Target, nucleoside 2-deoxyribosyltransferase from an Actinomycetes bacterium: MAERDEVARARALFHSSYCRRMSRVYLAGPPYAEEYRRRADALVRELGWEPVDPMRRDFRAQTEGHEAEIVDGDLAEIDSCDAVLAAFASPDEGTAMEAWYAHSLGKRVVAYTGGTPPHPWTVYVSDAVHADLERAVRALARR

Starting binder, a nanobody (VHH): EVQLVESGGGVVQPGGSLRLSCVASRIISDIKLMAWYRQTPGNQRDWLATIVTESNKLYADSVKGRFTVSRDNAKNTVYLQMNSLRPEDTALYYCRDVRRQYWGQGTLVTVSS

Structure prediction before any mutation:
Amino acid sequence: MAERDEVARARALFHSSYCRRMSRVYLAGPPYAEEYRRRADALVRELGWEPVDPMRRDFRAQTEGHEAEIVDGDLAEIDSCDAVLAAFASPDEGTAMEAWYAHSLGKRVVAYTGGTPPHPWTVYVSDAVHADLERAVRALARR
Amino acid sequence: EVQLVESGGGVVQPGGSLRLSCVASRIISDIKLMAWYRQTPGNQRDWLATIVTESNKLYADSVKGRFTVSRDNAKNTVYLQMNSLRPEDTALYYCRDVRRQYWGQGTLVTVSS
Repeated sequence: MAERDEVARARALFHSSYCRRMSRVYLAGPPYAEEYRRRADALVRELGWEPVDPMRRDFRAQTEGHEAEIVDGDLAEIDSCDAVLAAFASPDEGTAMEAWYAHSLGKRVVAYTGGTPPHPWTVYVSDAVHADLERAVRALARR
Repeated sequence: EVQLVESGGGVVQPGGSLRLSCVASRIISDIKLMAWYRQTPGNQRDWLATIVTESNKLYADSVKGRFTVSRDNAKNTVYLQMNSLRPEDTALYYCRDVRRQYWGQGTLVTVSS
């Protein structure tokens, strides 16, 4: 009885530590899609995940001469994440490149279309495609 | 072929410091985008830090202010300075070449009283 209680407590402590490790999702989308980024950030946090928004390292006013550093930073952040949420409501070269990069790494890619018909490339690289943002965010947790 | 070799792990008391090193092979190593991860048994690898440039370093919240990533290009080496170590920092620590997608073999850090 007492020995089993200690094992149960040990399992609970181990399980609790494991459950505190938040999954991380990269928020890919057009640089100026501010409503998307704000809504996605909130929904991802409600899911219990950590949103990684590349616009926190905003270089828009200083892009010239910093292209490699900007891209390398984005690649590193995608590399550090468990998944990518990609907004394809409007065309964006960077979003498409980042979705492909994550796909090539075997990471989960979920596309949010906002009702825009998805391009064949969007369908190809994505594990799930949703017109609704809340449904797209919930799909991050699926295998 | 890139080889990444971590070293500097060991046993340290809580509050102590360690400096990890990651040496990349000379033959194909031009270290650019390097990161540190750690892993406990039965868990995913957790990202800790990335060096993009000397003035552009990224840190996980759990290690900000305690860990510092740096690079010595002459030695083809990346470092992780770990200060104010805690028991929960006990893990196998990995170096990663992000562009080439290689992992090192890991170096064990044990923080125990």

The site was largely helical, with an acidic stretch comprising target E69, D72, E77 and D79. In the starting binder, CDR2 residues T53 and N56 hydrogen-bonded to E69, and CDR3 residues R96 and R99 formed salt bridges with D79 and D72, respectively. Binder framework residues Y37, R45, D46 and W47 engaged target D79, R21, R24 and S80. Numbering was sequential along each chain and followed no antibody scheme.

All structures and binding changes came from computational modelling, and none was measured. Each trial mutated the best design so far, termed the incumbent.

Trial 1 combined L33I and N56K. Benchmarked against the incumbent, the variant ranked far lower for predicted binding. Binder L33, in CDR1, had rested against target D72 and A76, and N56 had hydrogen-bonded to E69. Lysine might have complemented that glutamate, but no reliable complex emerged to show what either new side chain did.

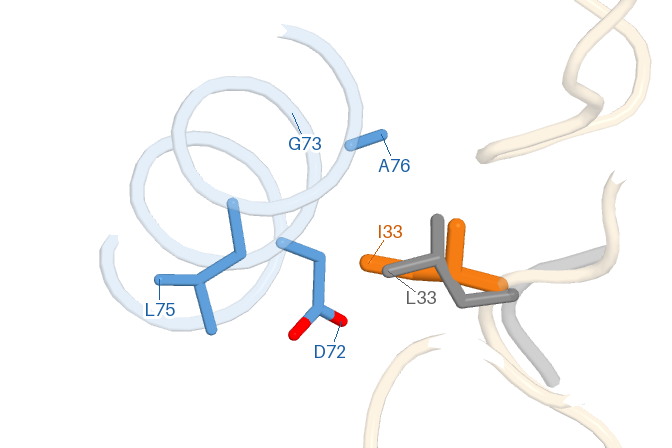
L33I beside target D72, G73, L75 and A76, with the old side chain gray, the new one orange and target residues blue. In every panel, a dashed line is a polar contact in that particular model; the text goes by what most predictions agree on, which may be fewer bonds.

In trial 2, with L58R and V98I, the modelled interaction suffered severely. Binder L58 in CDR2 had grazed target R57 and E77, while V98 in CDR3 had leaned on D79. The variant's placement was uncertain, so repulsion between the new arginine and target R57 remained a conjecture.

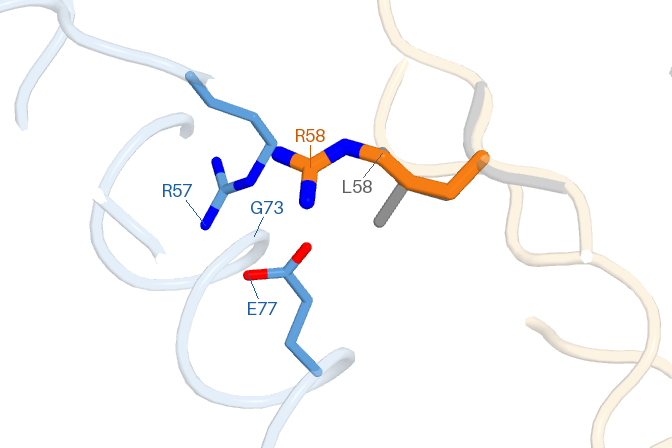
L58R overlaid on the earlier pose, with target R57, G73 and E77.

For the T53S, Q101I variant of trial 3, predicted binding was far worse. Binder T53 had hydrogen-bonded to target E69, and Q101 in CDR3 had lain against L105. Serine retained a hydroxyl and isoleucine offered a nonpolar partner for leucine, yet no dependable pose resulted, and the contacts did not explain why.

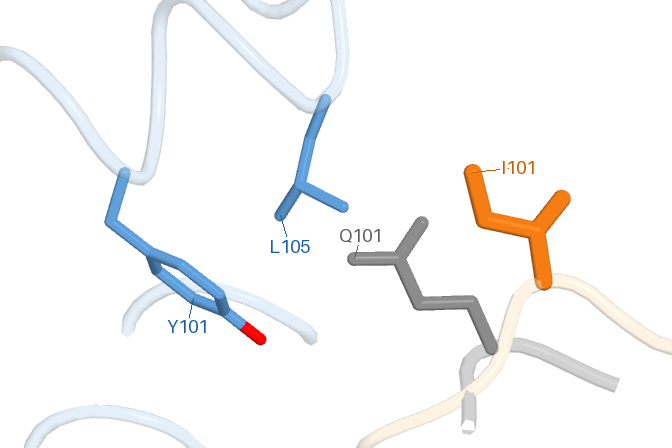
Q101I overlaid on the earlier pose, with target Y101 and L105.

Engineered into the incumbent in trial 4, L33H and R96K greatly loosened computed binding. Histidine brought a polar ring to the leucine's place by target A76. Lysine kept the charge that had paired binder R96 with D79, but lacked arginine's forked hydrogen-bonding group. Either could have mattered, as the complex could not be modelled with confidence.

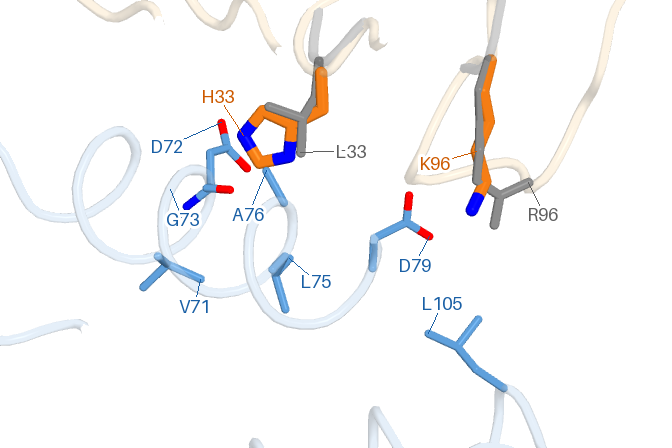
L33H and R96K overlaid on the earlier pose, with nearby target residues including D72, A76 and D79.

In trial 5, L33R and T50D were predicted to leave a much poorer binder. Both L33 and CDR2 residue T50 had contacted target A76. Two charges beside this small nonpolar residue, one a carboxylate facing an acidic helix, may have been costly, although no credible pose supported that inference.

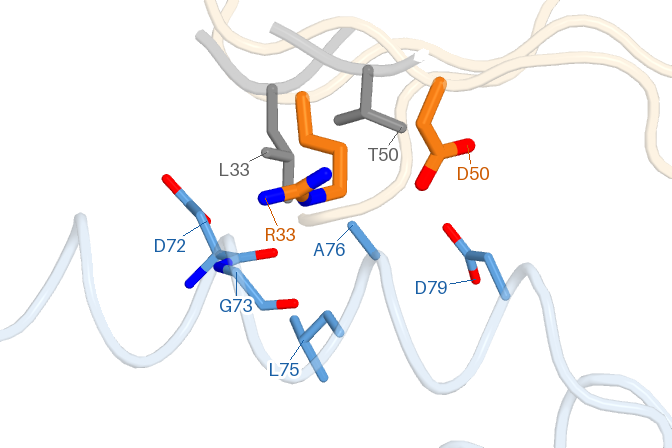
L33R and T50D near target D72, G73, L75, A76 and D79.

Trial 6 paired T50L with V98A and ranked far below the incumbent for computed binding. The mutations added bulk where the binder had met target A76 and removed it beside D79. The binding mode was unresolved, leaving crowding and lost contact as possible causes.

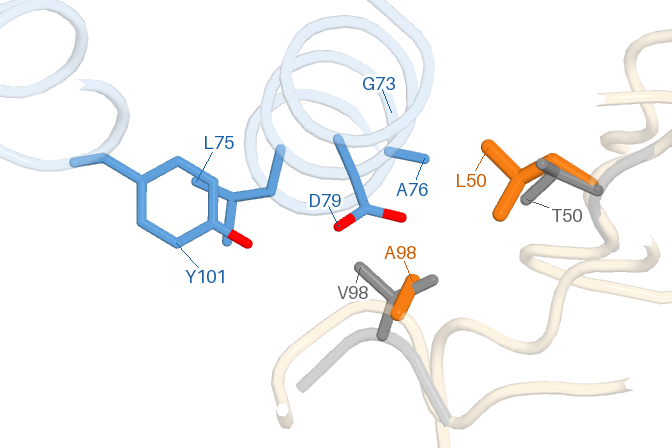
V98A and T50L overlaid on the earlier pose, with target residues including A76 and D79.

With V52Y and V98Y, in trial 7, the predicted interaction deteriorated sharply. Binder V52 in CDR2 had sat against target E69 and D72, and V98 against D79. Aromatic rings may have been too large for these spaces, but the variant gave no trustworthy geometry.

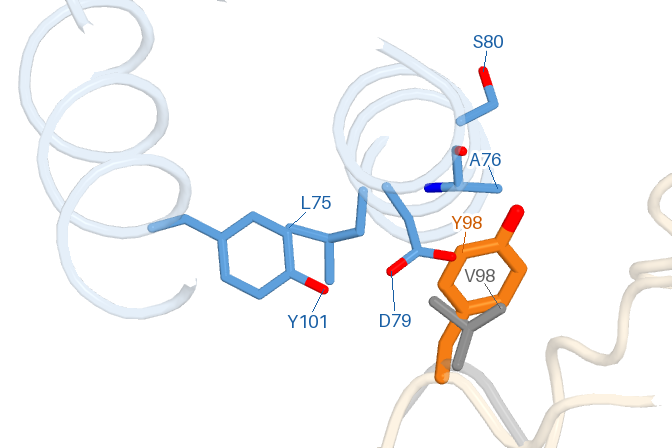
V98Y overlaid on the earlier pose, with target L75, A76, D79, S80 and Y101.

For the V98I, Q101R variant of trial 8, modelled binding was better, and both mutations were carried forward. Binder I98, one carbon larger than valine, kept the contact with target D79 and reached A76. R101 still lay against L105, and the longer side chain also hydrogen-bonded to S104, including its backbone. Either gain could have contributed. The tolerance of V98I here cast suspicion on L58R in trial 2, though position 101 also differed.

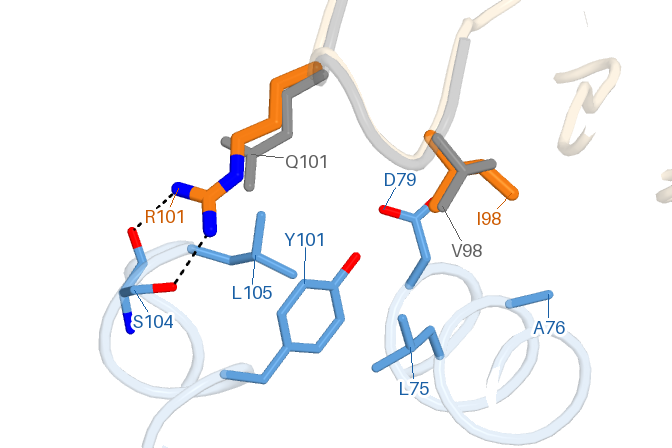
V98I and Q101R with target L75, A76, D79, Y101, S104 and L105.

Introduced in trial 9, L33Q and I98T greatly weakened predicted binding. Both exchanged a hydrocarbon side chain that had touched target A76 for a polar one. Poorer nonpolar contact was a plausible cause, but no reliable structure was obtained.

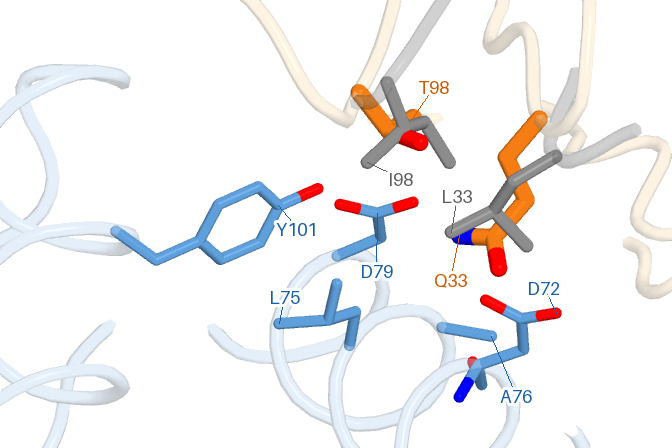
L33Q and I98T with target D72, L75, A76, D79 and Y101.

Against the incumbent, T53Y and R101T in trial 10 were predicted to give a poorer binder. Y53 still touched target E69 but hydrogen-bonded to D72 instead, while the short T101 lost the S104 bonds and only brushed S104 and L105. The pose shifted: binder L58 gained contact with A76 and the I98 backbone bonded to target Y101, but the T50–A76 contact, the N56–E69 hydrogen bond and the close R96–D79 packing were lost. The new interactions apparently did not compensate.

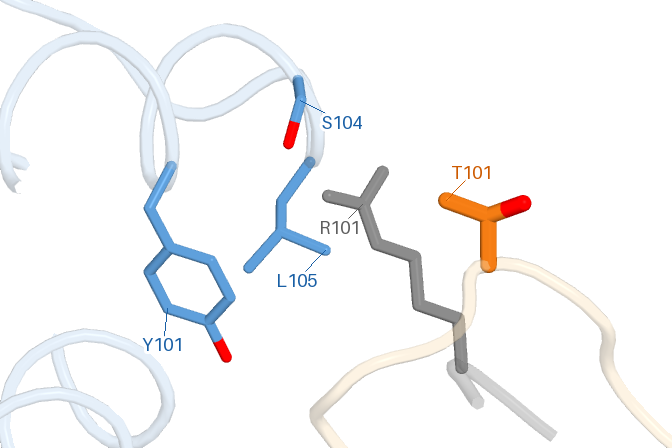
R101T with target Y101, S104 and L105.

Trial 11, L33V with T53V, ranked far lower than the incumbent for predicted binding. Valine shortened the side chain facing target D72 and A76 and removed the hydroxyl beside E69. With the pose uncertain, neither mutation could be singled out.

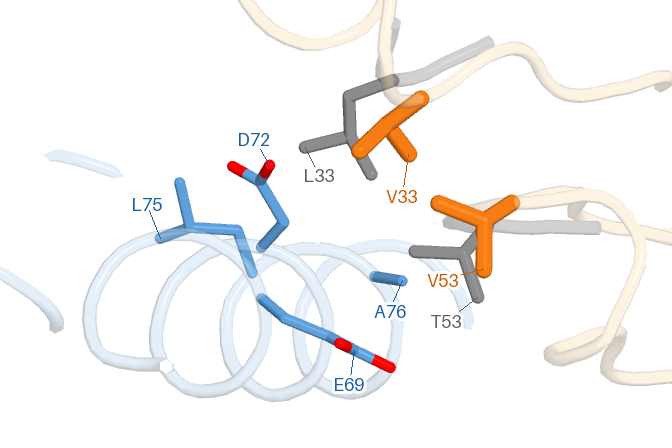
L33V and T53V with target E69, D72, L75 and A76.

In trial 12, with N56L and K57L in CDR2, the modelled interaction benefited, and the variant became the incumbent. Binder L56 replaced asparagine's hydrogen bond to target E69 with close nonpolar contact, presumably along the glutamate's hydrocarbon stem. An exposed hydrogen bond competes with water and may have been worth little. Binder position 57 made no lasting target contact before or after, so any contribution from it was probably indirect.

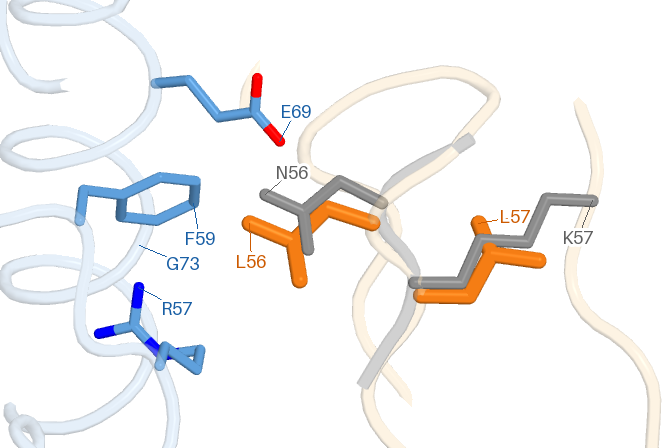
N56L and K57L with target R57, F59, E69 and G73.

For the T53S, R100H variant of trial 13, predicted binding was again better, and both mutations were retained. S53 only skimmed target E69, where threonine had made closer contact, and neither R100 nor H100 in CDR3 engaged the target consistently. These contacts did not explain the gain. T53S had fared differently in trial 3, so its partner mutation or the background evidently mattered.

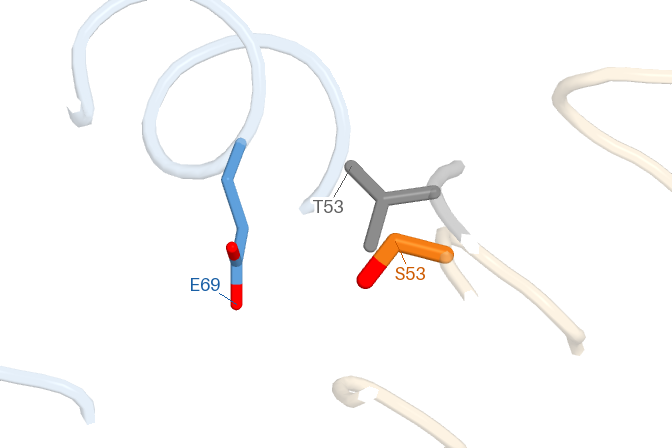
T53S beside target E69.

Engineered into the incumbent in trial 14, R96N and R101T roughly preserved computed binding and were not adopted. The shorter, neutral side chains gave up the salt bridge to target D79 and the contacts with S104 and L105. The binder shifted, losing the Y37 and R45 hydrogen bonds to the D79 backbone and R21, respectively, and the W47–R24 contact. Meanwhile Y37 settled against D79, and L58 against A76 and E77. This repacking may have offset the losses, suggesting that the two arginines were dispensable in another pose.

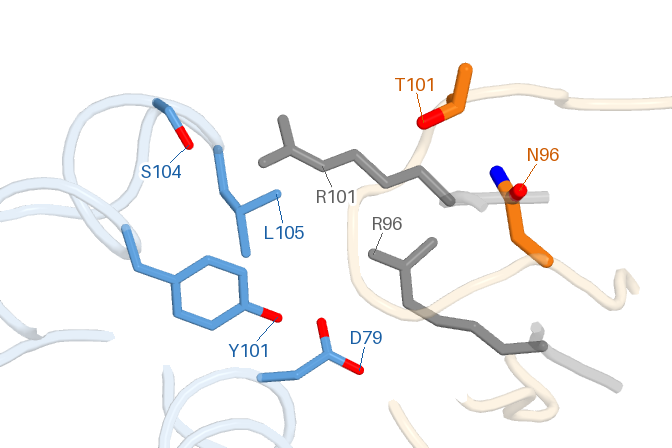
R101T and R96N with target D79, Y101, S104 and L105.

In trial 15, L56F and R101Q were predicted to leave a poorer binder than the incumbent. F56 extended its contacts from target E69 to R57 and G73, but Q101 lost the S104 hydrogen bonds and only grazed target Y101 and L105. The R45–R21 hydrogen bond and V52–G73 contact also disappeared. The larger ring apparently did not repay these losses, although the mutations were not separated.

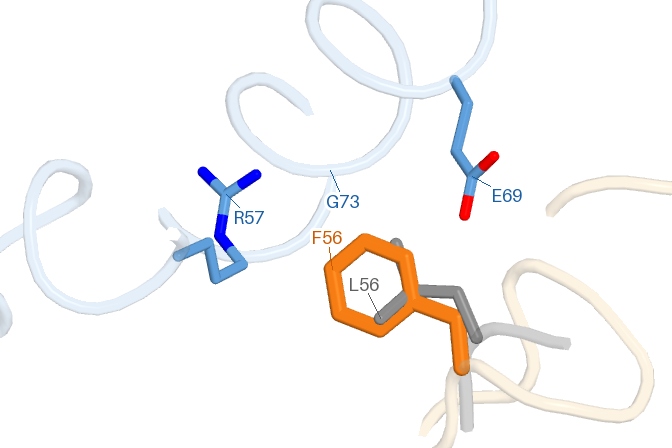
L56F with target R57, E69 and G73.

The best design came from trial 13 and carried T53S, N56L, K57L, V98I, R100H and Q101R. Its interface was modelled with confidence, and its predicted binding ranked far above that of the start.

Final binder: EVQLVESGGGVVQPGGSLRLSCVASRIISDIKLMAWYRQTPGNQRDWLATIVSESLLLYADSVKGRFTVSRDNAKNTVYLQMNSLRPEDTALYYCRDIRHRYWGQGTLVTVSS

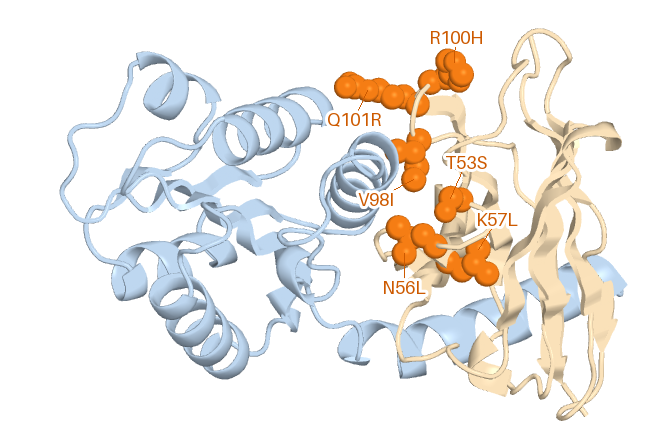
The final complex, with the target pale blue, the binder pale orange and side chains differing from the start as orange spheres.

Overall, the predictions favored modest, mostly aliphatic side chains along the target's E69–D79 stretch: binder L33 at D72, V52 at D72 and G73, L56 at E69, T50 at A76, and I98 at A76 and D79. Around them, R99 and R96 paired with D72 and D79, and R101 reached S104 and L105, although R96 and R101 could be replaced together at little predicted cost. The framework carried the rest, with Y37 bonding to D79, R45 and D46 holding R21, W47 against R24 and S80, and T40, P41 and N43 meeting F14 and Y18. Binder D61 remained near the like-charged target E50 and was never varied.

The predictions disfavored every variant that replaced L33 or T50, placed alanine, threonine or tyrosine at 98, or put an aromatic ring at 52, 53 or 56. Because all mutations were tested in pairs, these cautions applied to combinations and did not establish the effect of any single residue.